# Substitutions in a nanobody against the ATP synthase epsilon subunit

The nanobody covers a surface made mostly of β-strands, where hydrophobic side chains lie among charged ones and the target's chain ends in a leucine. That target is the epsilon subunit of the F0F1-type ATP synthase from Candidatus Carsonella. All structures and outcomes here are computed predictions, and no binding has been measured.

Target sequence: MNVFIISEYNEVFYSDINLVRLFFNKNSFSVMNNHVPTIGRISVISFKKKDKIYLYCLKNAHFIQKKNFLNIICDNYELL

Starting nanobody: QVQLVESGGGSVQPGGSLRLSCVVSGYGFIDLIAGWFRQVPGKGLEWVSGINVGSGITYYADSVKGRFTISQDNAKNTVYLQMNSLKPEDTAMYYCAALMESEDGSDFNLYWGKGTQVTVSS

Structure prediction before any mutation:
Amino acid sequence: MNVFIISEYNEVFYSDINLVRLFFNKNSFSVMNNHVPTIGRISVISFKKKDKIYLYCLKNAHFIQKKNFLNIICDNYELL
Amino acid sequence: QVQLVESGGGSVQPGGSLRLSCVVSGYGFIDLIAGWFRQVPGKGLEWVSGINVGSGITYYADSVKGRFTISQDNAKNTVYLQMNSLKPEDTAMYYCAALMESEDGSDFNLYWGKGTQVTVSS
């Protein structure tokens, strides 16, 4: 899974992500490689790369998932 | 068993102040990355503030910078949110959340409290 987070001023990219959790409410959901593109709103993305866990808090964010790409467009993001 | 318990919500007039508390049990407090989120019915969660307990680094959404202060009391396993200069648009259910990793590092999740209501109105 490849994760791309884009805001007005900044962007970040992470490759080879195996475990991703998305939150729009208190319940998480996972995205994975599939044949059906998925679009939705989110407030938090968390994922693990190597031995580090990333927690991104997002403002006015939407994700678009196609195959192994997860693209997030937001007004602002903060890495905790 | 992991638990996050919020308290300190209530009703206040515009310009007033409240302090929220989140007591954490069942996980190592010093390893915690925690924060506050809020939700108005029918909308998604809005992130408000975060803290890395181990490093002491604090984070704020632009909408609350200068008005809200997140802090910690390690002796009480508690994260606080001091909310000053409250506005009607701050009215929401406030949730404490914490990022926690399994002991063997094979899994992780965000754990949530049940929420505490904050109402700001004349």

Numbering is sequential along each chain and follows no antibody scheme. In the starting model, the binder's CDR3 loop lies across target Arg21, Lys48 and Ile53, while CDR1 and CDR2 reach target Leu80. Framework residues extend the interface to target Lys26, Val44 and Cys57.

Each variant is made from, and compared with, the best design so far, called the reference.

## G50L

Binder Gly50, in CDR2, only grazes target Leu80. What happens when it becomes leucine?

Result: The variant scores far below the reference, and the binder can no longer be placed reliably on the target. A branched side chain may be hard to fit here.

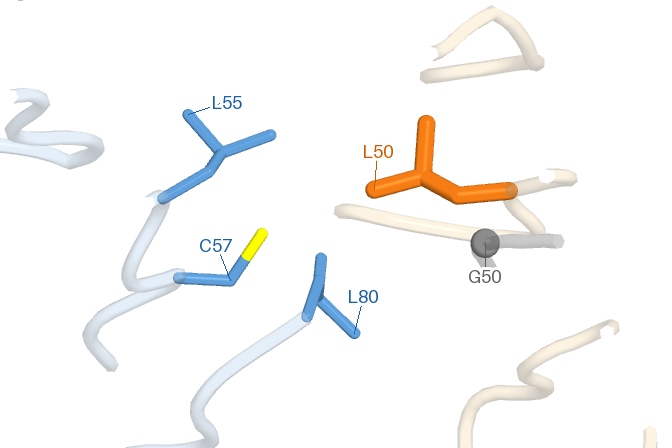
G50L is shown with the old residue in gray, the new one in orange, and target Leu55, Cys57 and Leu80 in blue. The close-ups each come from a single predicted structure, whose polar contacts are dashed; some don't hold up in repeat predictions, and the text doesn't count them.

## F29Y

Binder Phe29, in CDR1, has no consistent contact with the target. Does adding a hydroxyl to its ring matter?

Result: F29Y is computed to be favorable and enters the reference. Tyr29 also stays off the target, but binder Ile33 gains contact with target Leu55 as binder Leu99 loses it. Binder Leu45 trades backbone hydrogen bonds with target Phe24 and Ser43 for bonding to Asn25. The benefit may come from a small shift in how the binder sits.

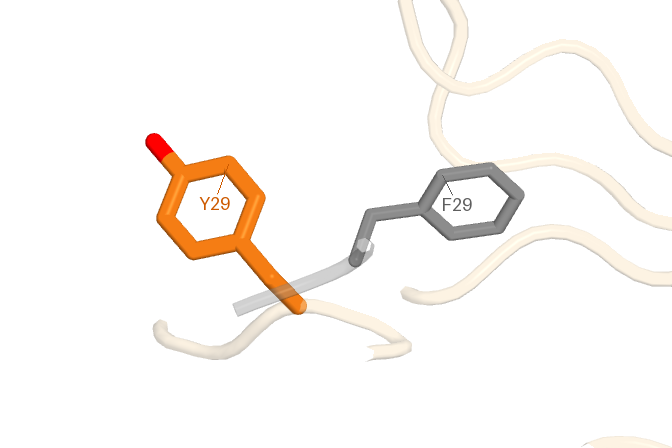
F29Y is shown with the old binder laid onto the new pose and no target residue near enough to draw.

## N52V

Binder Asn52, in CDR2, brushes target Leu80. How does valine fare in its place?

Result: It is computed to be strongly unfavorable, leaving no dependable binding pose. So light a contact hardly explains this; the polar amide may help shape CDR2.

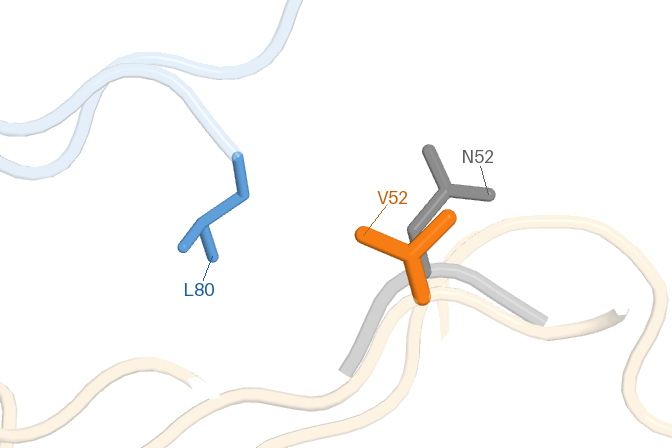
N52V is shown beside target Leu80.

## E103S

Binder Glu103, in CDR3, makes no lasting target contact. What does a small, neutral serine do here?

Result: The variant scores about level with the reference and is not kept. Ser103 likewise finds no partner, although binder Trp112 now meets target Val44. The charge here seems to matter little.

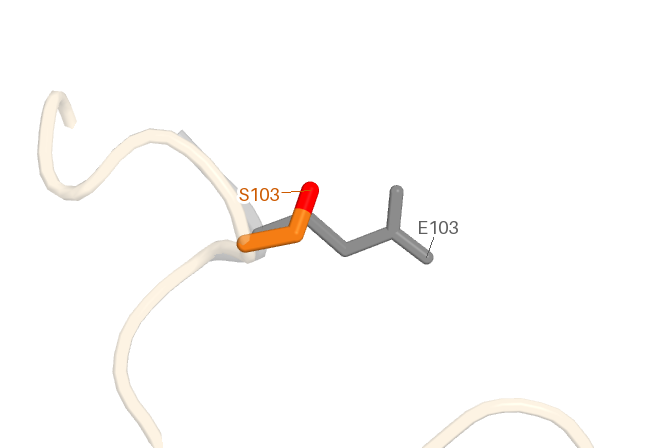
E103S is shown with no target residue close enough to draw.

## L32P

Binder Leu32, in CDR1, rests against target Ile53. What follows from a proline here?

Result: L32P scores below the reference. Pro32 loses target Ile53, and binder Trp112 loses target Phe23, though contacts appear elsewhere, including a hydrogen bond from binder Gln39 to target Asn25. Proline restricts the backbone and lacks an amide hydrogen, so altered loop shape is a plausible cause.

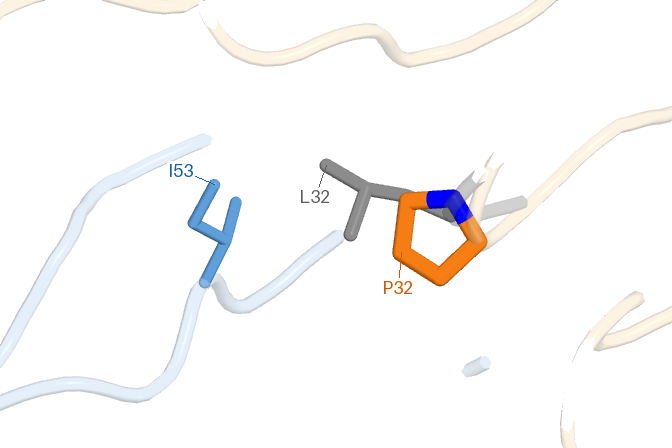
L32P is shown with target Ile53.

## G50R

Binder Gly50 sits just within reach of target Leu80. How does a long, charged arginine do there?

Result: The substitution is computed to be unfavorable. Arg50 lies against target Leu80, but binder Ile33 loses target Leu55 and Leu80, and binder Phe37 loses target Cys57. Arginine seems to displace existing packing, although its flexibility may make it less disruptive than leucine.

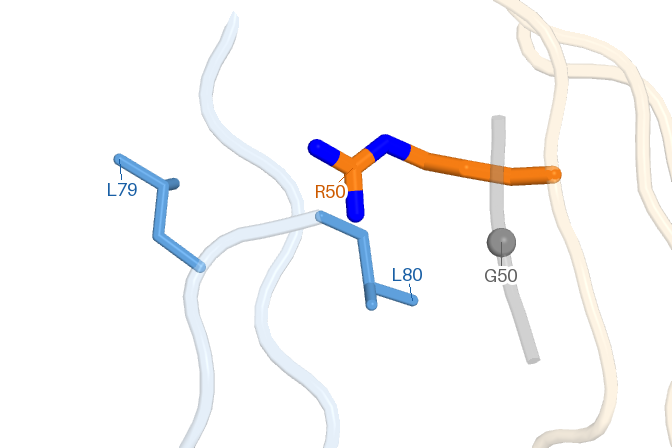
G50R is shown near target Leu79 and Leu80.

## F108M

Binder Phe108, in CDR3, nestles among target Leu19, Arg21, Ser46, Phe47, Lys48 and Ile53, and its backbone hydrogen-bonds to Arg21. What happens with methionine instead?

Result: The variant scores far below the reference, and its placement becomes uncertain. Methionine is hydrophobic too, but its flexible chain probably cannot fill this site as a flat ring does.

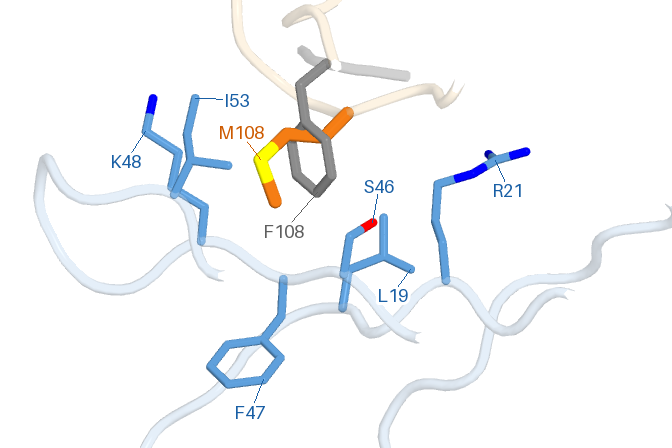
F108M is shown among target Leu19, Arg21, Ser46, Phe47, Lys48 and Ile53.

## S102R

Binder Ser102, in CDR3, has no regular partner on the target. Does arginine make a difference?

Result: S102R scores above the reference and is carried forward with F29Y. Arg102 makes no stable target contact either. Binder Leu99 regains target Leu55 and binder Leu110 reaches target Val44, while binder Tyr59 and Trp112 lose target Glu78 and Phe23, respectively. An indirect effect on CDR3 packing is possible.

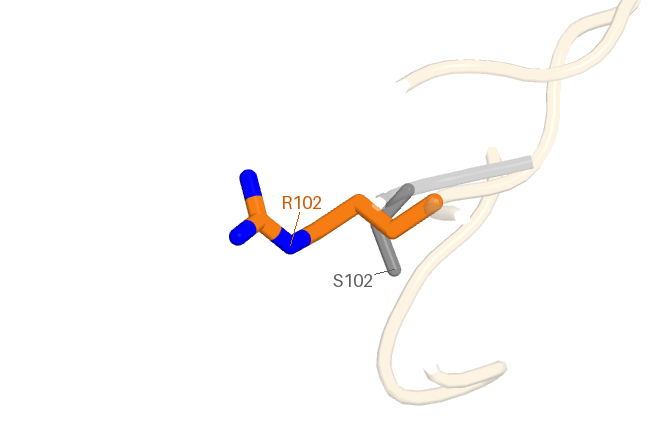
S102R is shown with no target residue within drawing distance.

## F108V

The ring of binder Phe108 occupies the site bordered by target Leu19, Arg21, Lys48 and Ile53. How does valine compare?

Result: Valine is computed to be highly unfavorable, and no reliable complex emerges. Its short, branched side chain probably leaves much of the site empty, again suggesting that hydrophobicity alone is insufficient.

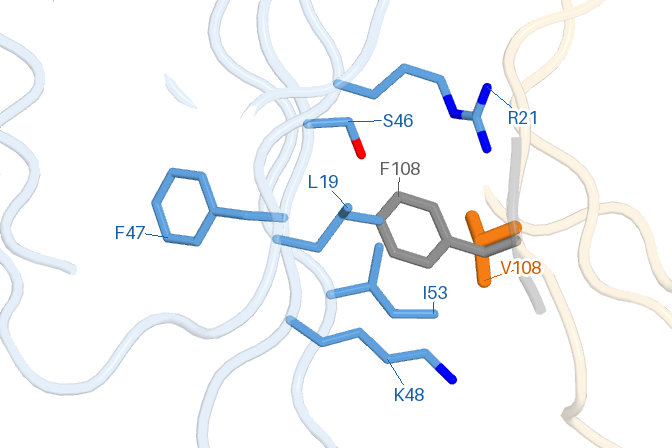
F108V is shown with target Leu19, Arg21, Ser46, Phe47, Lys48 and Ile53.

## I33L

Binder Ile33, in CDR1, touches target Leu55 and Leu80. What changes with its isomer, leucine?

Result: This variant scores below the reference. Leu33 has the same partners, so the contacts do not explain the drop. Isoleucine's branch next to the backbone may suit the local shape better.

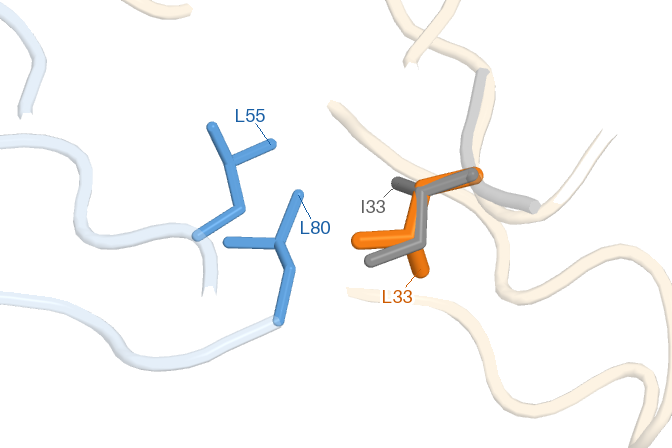
I33L is shown beside target Leu55 and Leu80.

## E101L

Binder Glu101, in CDR3, forms a salt bridge with target Lys48 and leans on Ile53. What is the effect of an uncharged leucine?

Result: E101L is computed to be roughly neutral, and the reference keeps Glu101. Leu101 retains target Ile53 without the salt bridge; binder Leu99 loses that isoleucine, and binder Tyr59 regains target Glu78. The salt bridge appears replaceable, perhaps because hydrophobic contact compensates.

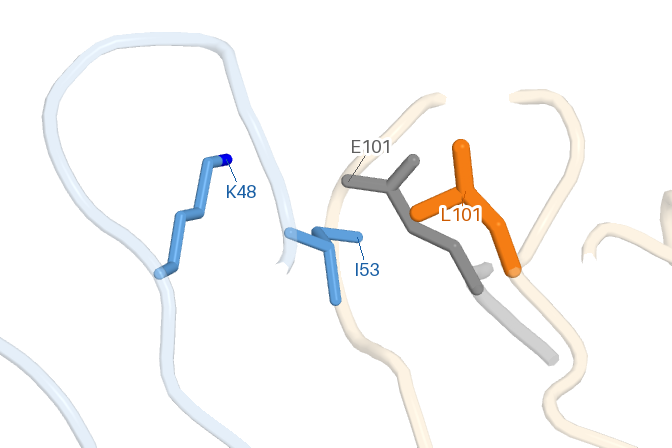
E101L is shown with target Lys48 and Ile53.

## Y59M

Binder Tyr59, in CDR2, lies against target Leu80. How does methionine fare here?

Result: Y59M scores far below the reference, even though Met59 still touches target Leu80. The contacts leave this unexplained, but tyrosine's rigid ring or its hydroxyl may provide support that methionine cannot.

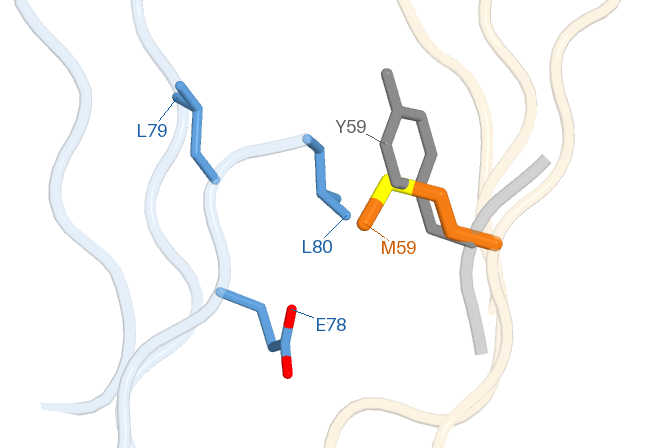
Y59M is shown next to target Glu78, Leu79 and Leu80.

## D31L

Binder Asp31, in CDR1, forms no persistent target contact. What comes of exchanging it for leucine?

Result: The substitution is computed to be favorable and joins F29Y and S102R in the reference. Leu31 remains off the target, while binder Tyr59 recovers contact with target Glu78. The benefit is probably indirect, through loop shape or the removal of a negative charge.

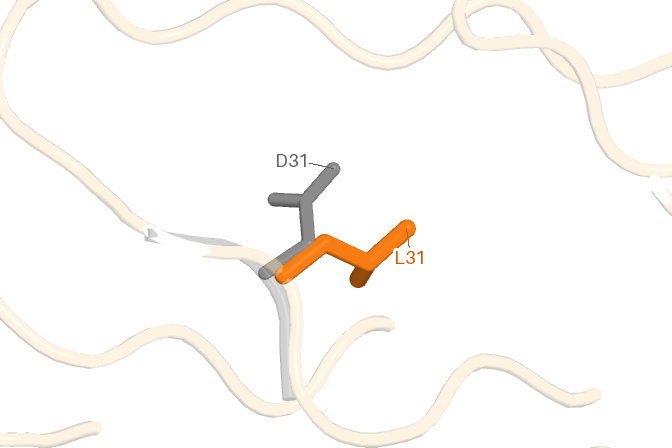
D31L is shown with no target residue near enough to include.

## L32W, I33T and Y59N

Binder Leu32 touches target Ile53, binder Ile33 meets target Leu55 and Leu80, and binder Tyr59 meets target Glu78 and Leu80. What if they become tryptophan, threonine and asparagine, respectively?

Result: Together they score far below the reference. Trp32 and Thr33 keep their partners, Asn59 retains only target Leu80, and binder Leu110 moves from target Val44 to Leu55. Losing the tyrosine may contribute, as Y59M suggests, but the substitutions cannot be judged separately.

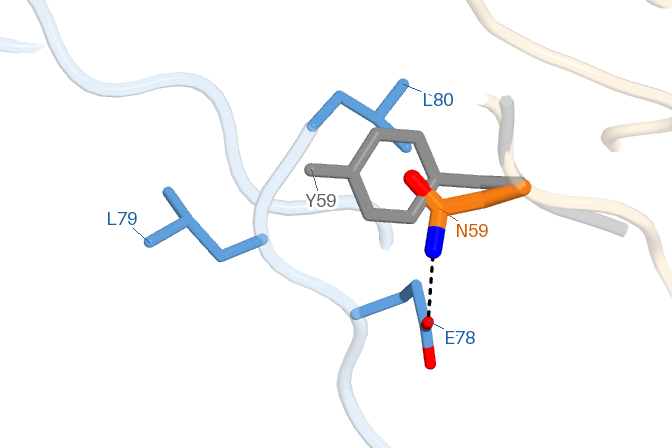
Y59N is shown with target Glu78, Leu79 and Leu80.

## L32K, I57R and G105Y

Binder Leu32 contacts target Ile53, binder Ile57 in CDR2 has no settled target contact, and the backbone of binder Gly105 in CDR3 hydrogen-bonds to target Lys48. How do lysine, arginine and tyrosine fare at these respective positions?

Result: The combination scores above the reference, and all three substitutions are carried forward. Neither Lys32 nor Arg57 holds a target contact, Tyr105 preserves the backbone hydrogen bond, and binder Leu99 loses target Leu55. The contacts do not explain the gain, and no single substitution can be credited. Contact between binder position 32 and target Ile53 does appear dispensable.

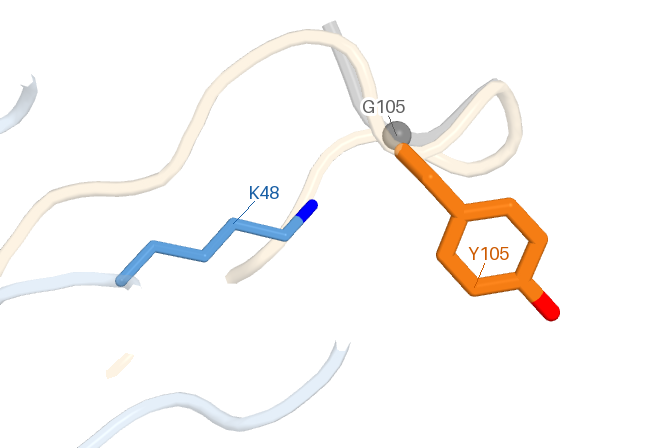
G105Y is shown beside target Lys48.

## Y59L, F108Y and N109T

Binder Tyr59 contacts target Glu78 and Leu80, binder Phe108 fills the site beside target Leu19, and binder Asn109 skims target Arg21 and Phe23. What happens when they become leucine, tyrosine and threonine, in that order?

Result: The set is computed to be strongly unfavorable. Tyr108 adds hydrogen bonds to the backbone of target Ser46, Phe47 and Lys48 but loses Leu19, and Thr109 settles against target Arg21. Leu59 keeps only target Leu80, binder Trp47 loses target Glu78 and Leu80, and binder Phe37 loses target Cys57. Lost packing may outweigh the new bonds, though the effect of F108Y alone is unknown.

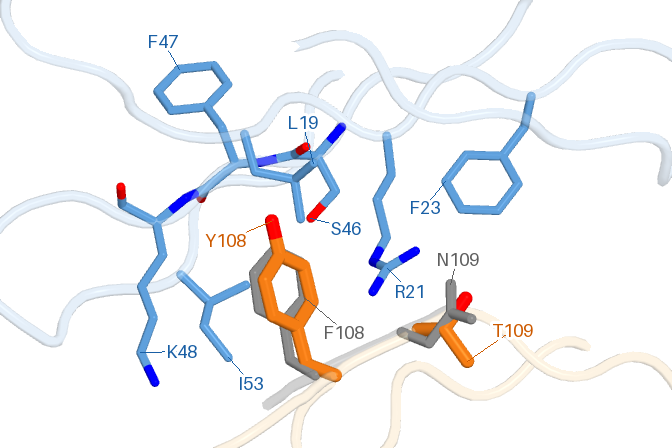
F108Y and N109T are shown with target Leu19, Arg21, Phe23, Ser46, Phe47, Lys48 and Ile53.

## N109Y

Binder Asn109, in CDR3, makes only glancing contact with target Arg21 and Phe23. What does the larger tyrosine do?

Result: N109Y scores about the same as the reference and is not adopted. Tyr109 lies against target Arg21, Phe23 and Ser28 and hydrogen-bonds to Ser28. The cost of ordering the side chain or displacing water may offset these contacts.

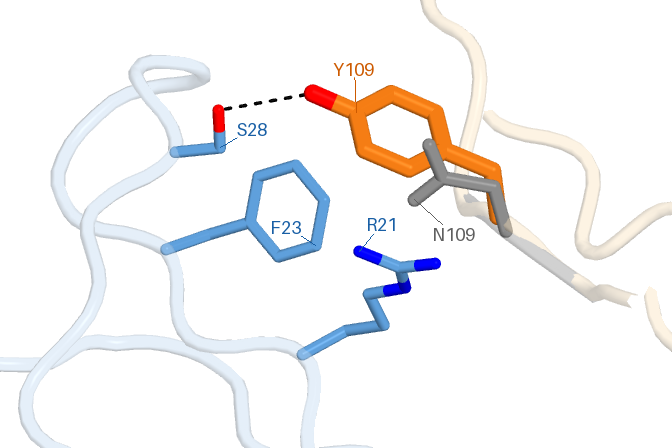
N109Y is shown near target Arg21, Phe23 and Ser28.

## G50A, N52L and L99F

Binder Gly50 and Asn52 lightly touch target Leu80, while binder Leu99 in CDR3 rests on target Ile53. How do alanine, leucine and phenylalanine do in their respective places?

Result: The variant scores far below the reference, with no trustworthy pose from which to read contacts. This agrees with the earlier substitutions at binder positions 50 and 52, but crowding by Phe99 could also contribute.

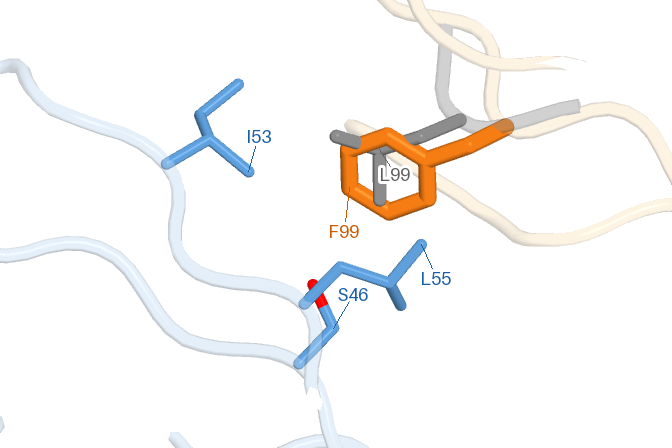
L99F is shown with target Ser46, Ile53 and Leu55.

## The resulting design

The best design carries F29Y, D31L, L32K, I57R, S102R and G105Y. It scores far above the starting nanobody, and its interface is predicted with confidence.

Final sequence: QVQLVESGGGSVQPGGSLRLSCVVSGYGYILKIAGWFRQVPGKGLEWVSGINVGSGRTYYADSVKGRFTISQDNAKNTVYLQMNSLKPEDTAMYYCAALMEREDYSDFNLYWGKGTQVTVSS

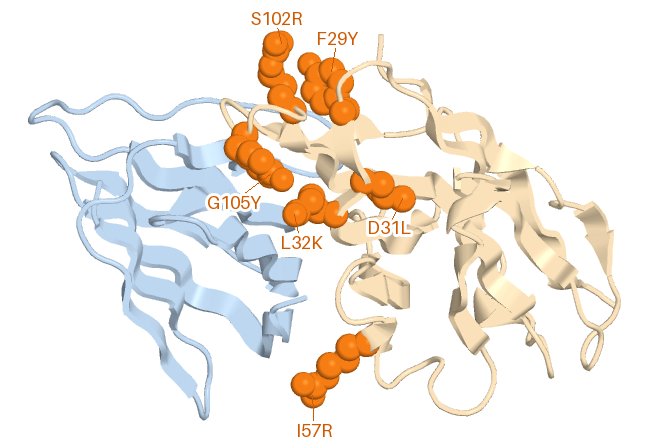
The whole final complex is shown with the target in pale blue, the binder in pale orange, and side chains that differ from the start as orange spheres.

## What this target wants from a binder

The predictions favor phenylalanine at binder position 108, seated among target Leu19, Arg21, Lys48 and Ile53. Around target Leu80, they favor the binder's aromatic Tyr59 and β-branched Ile33, with tiny Gly50 and polar Asn52 left in place.

Binder framework residues Phe37, Leu45, Trp47, Tyr95 and Trp112 supply further packing, and binder Asp107 forms a salt bridge with target Arg21, although no variant tests these positions. Binder position 101 accepts glutamate or leucine, and 109 accepts asparagine or tyrosine. Position 105 bonds to target Lys48 through its backbone as either glycine or tyrosine.

The predictions argue against methionine or valine at binder position 108, non-aromatic replacements for Tyr59, added bulk at 50, aliphatic side chains at 52 and proline at 32. Extra contacts alone do not ensure better predicted binding. The computed gains come from keeping the hydrophobic center of the interface and changing loop residues that mostly lie outside it.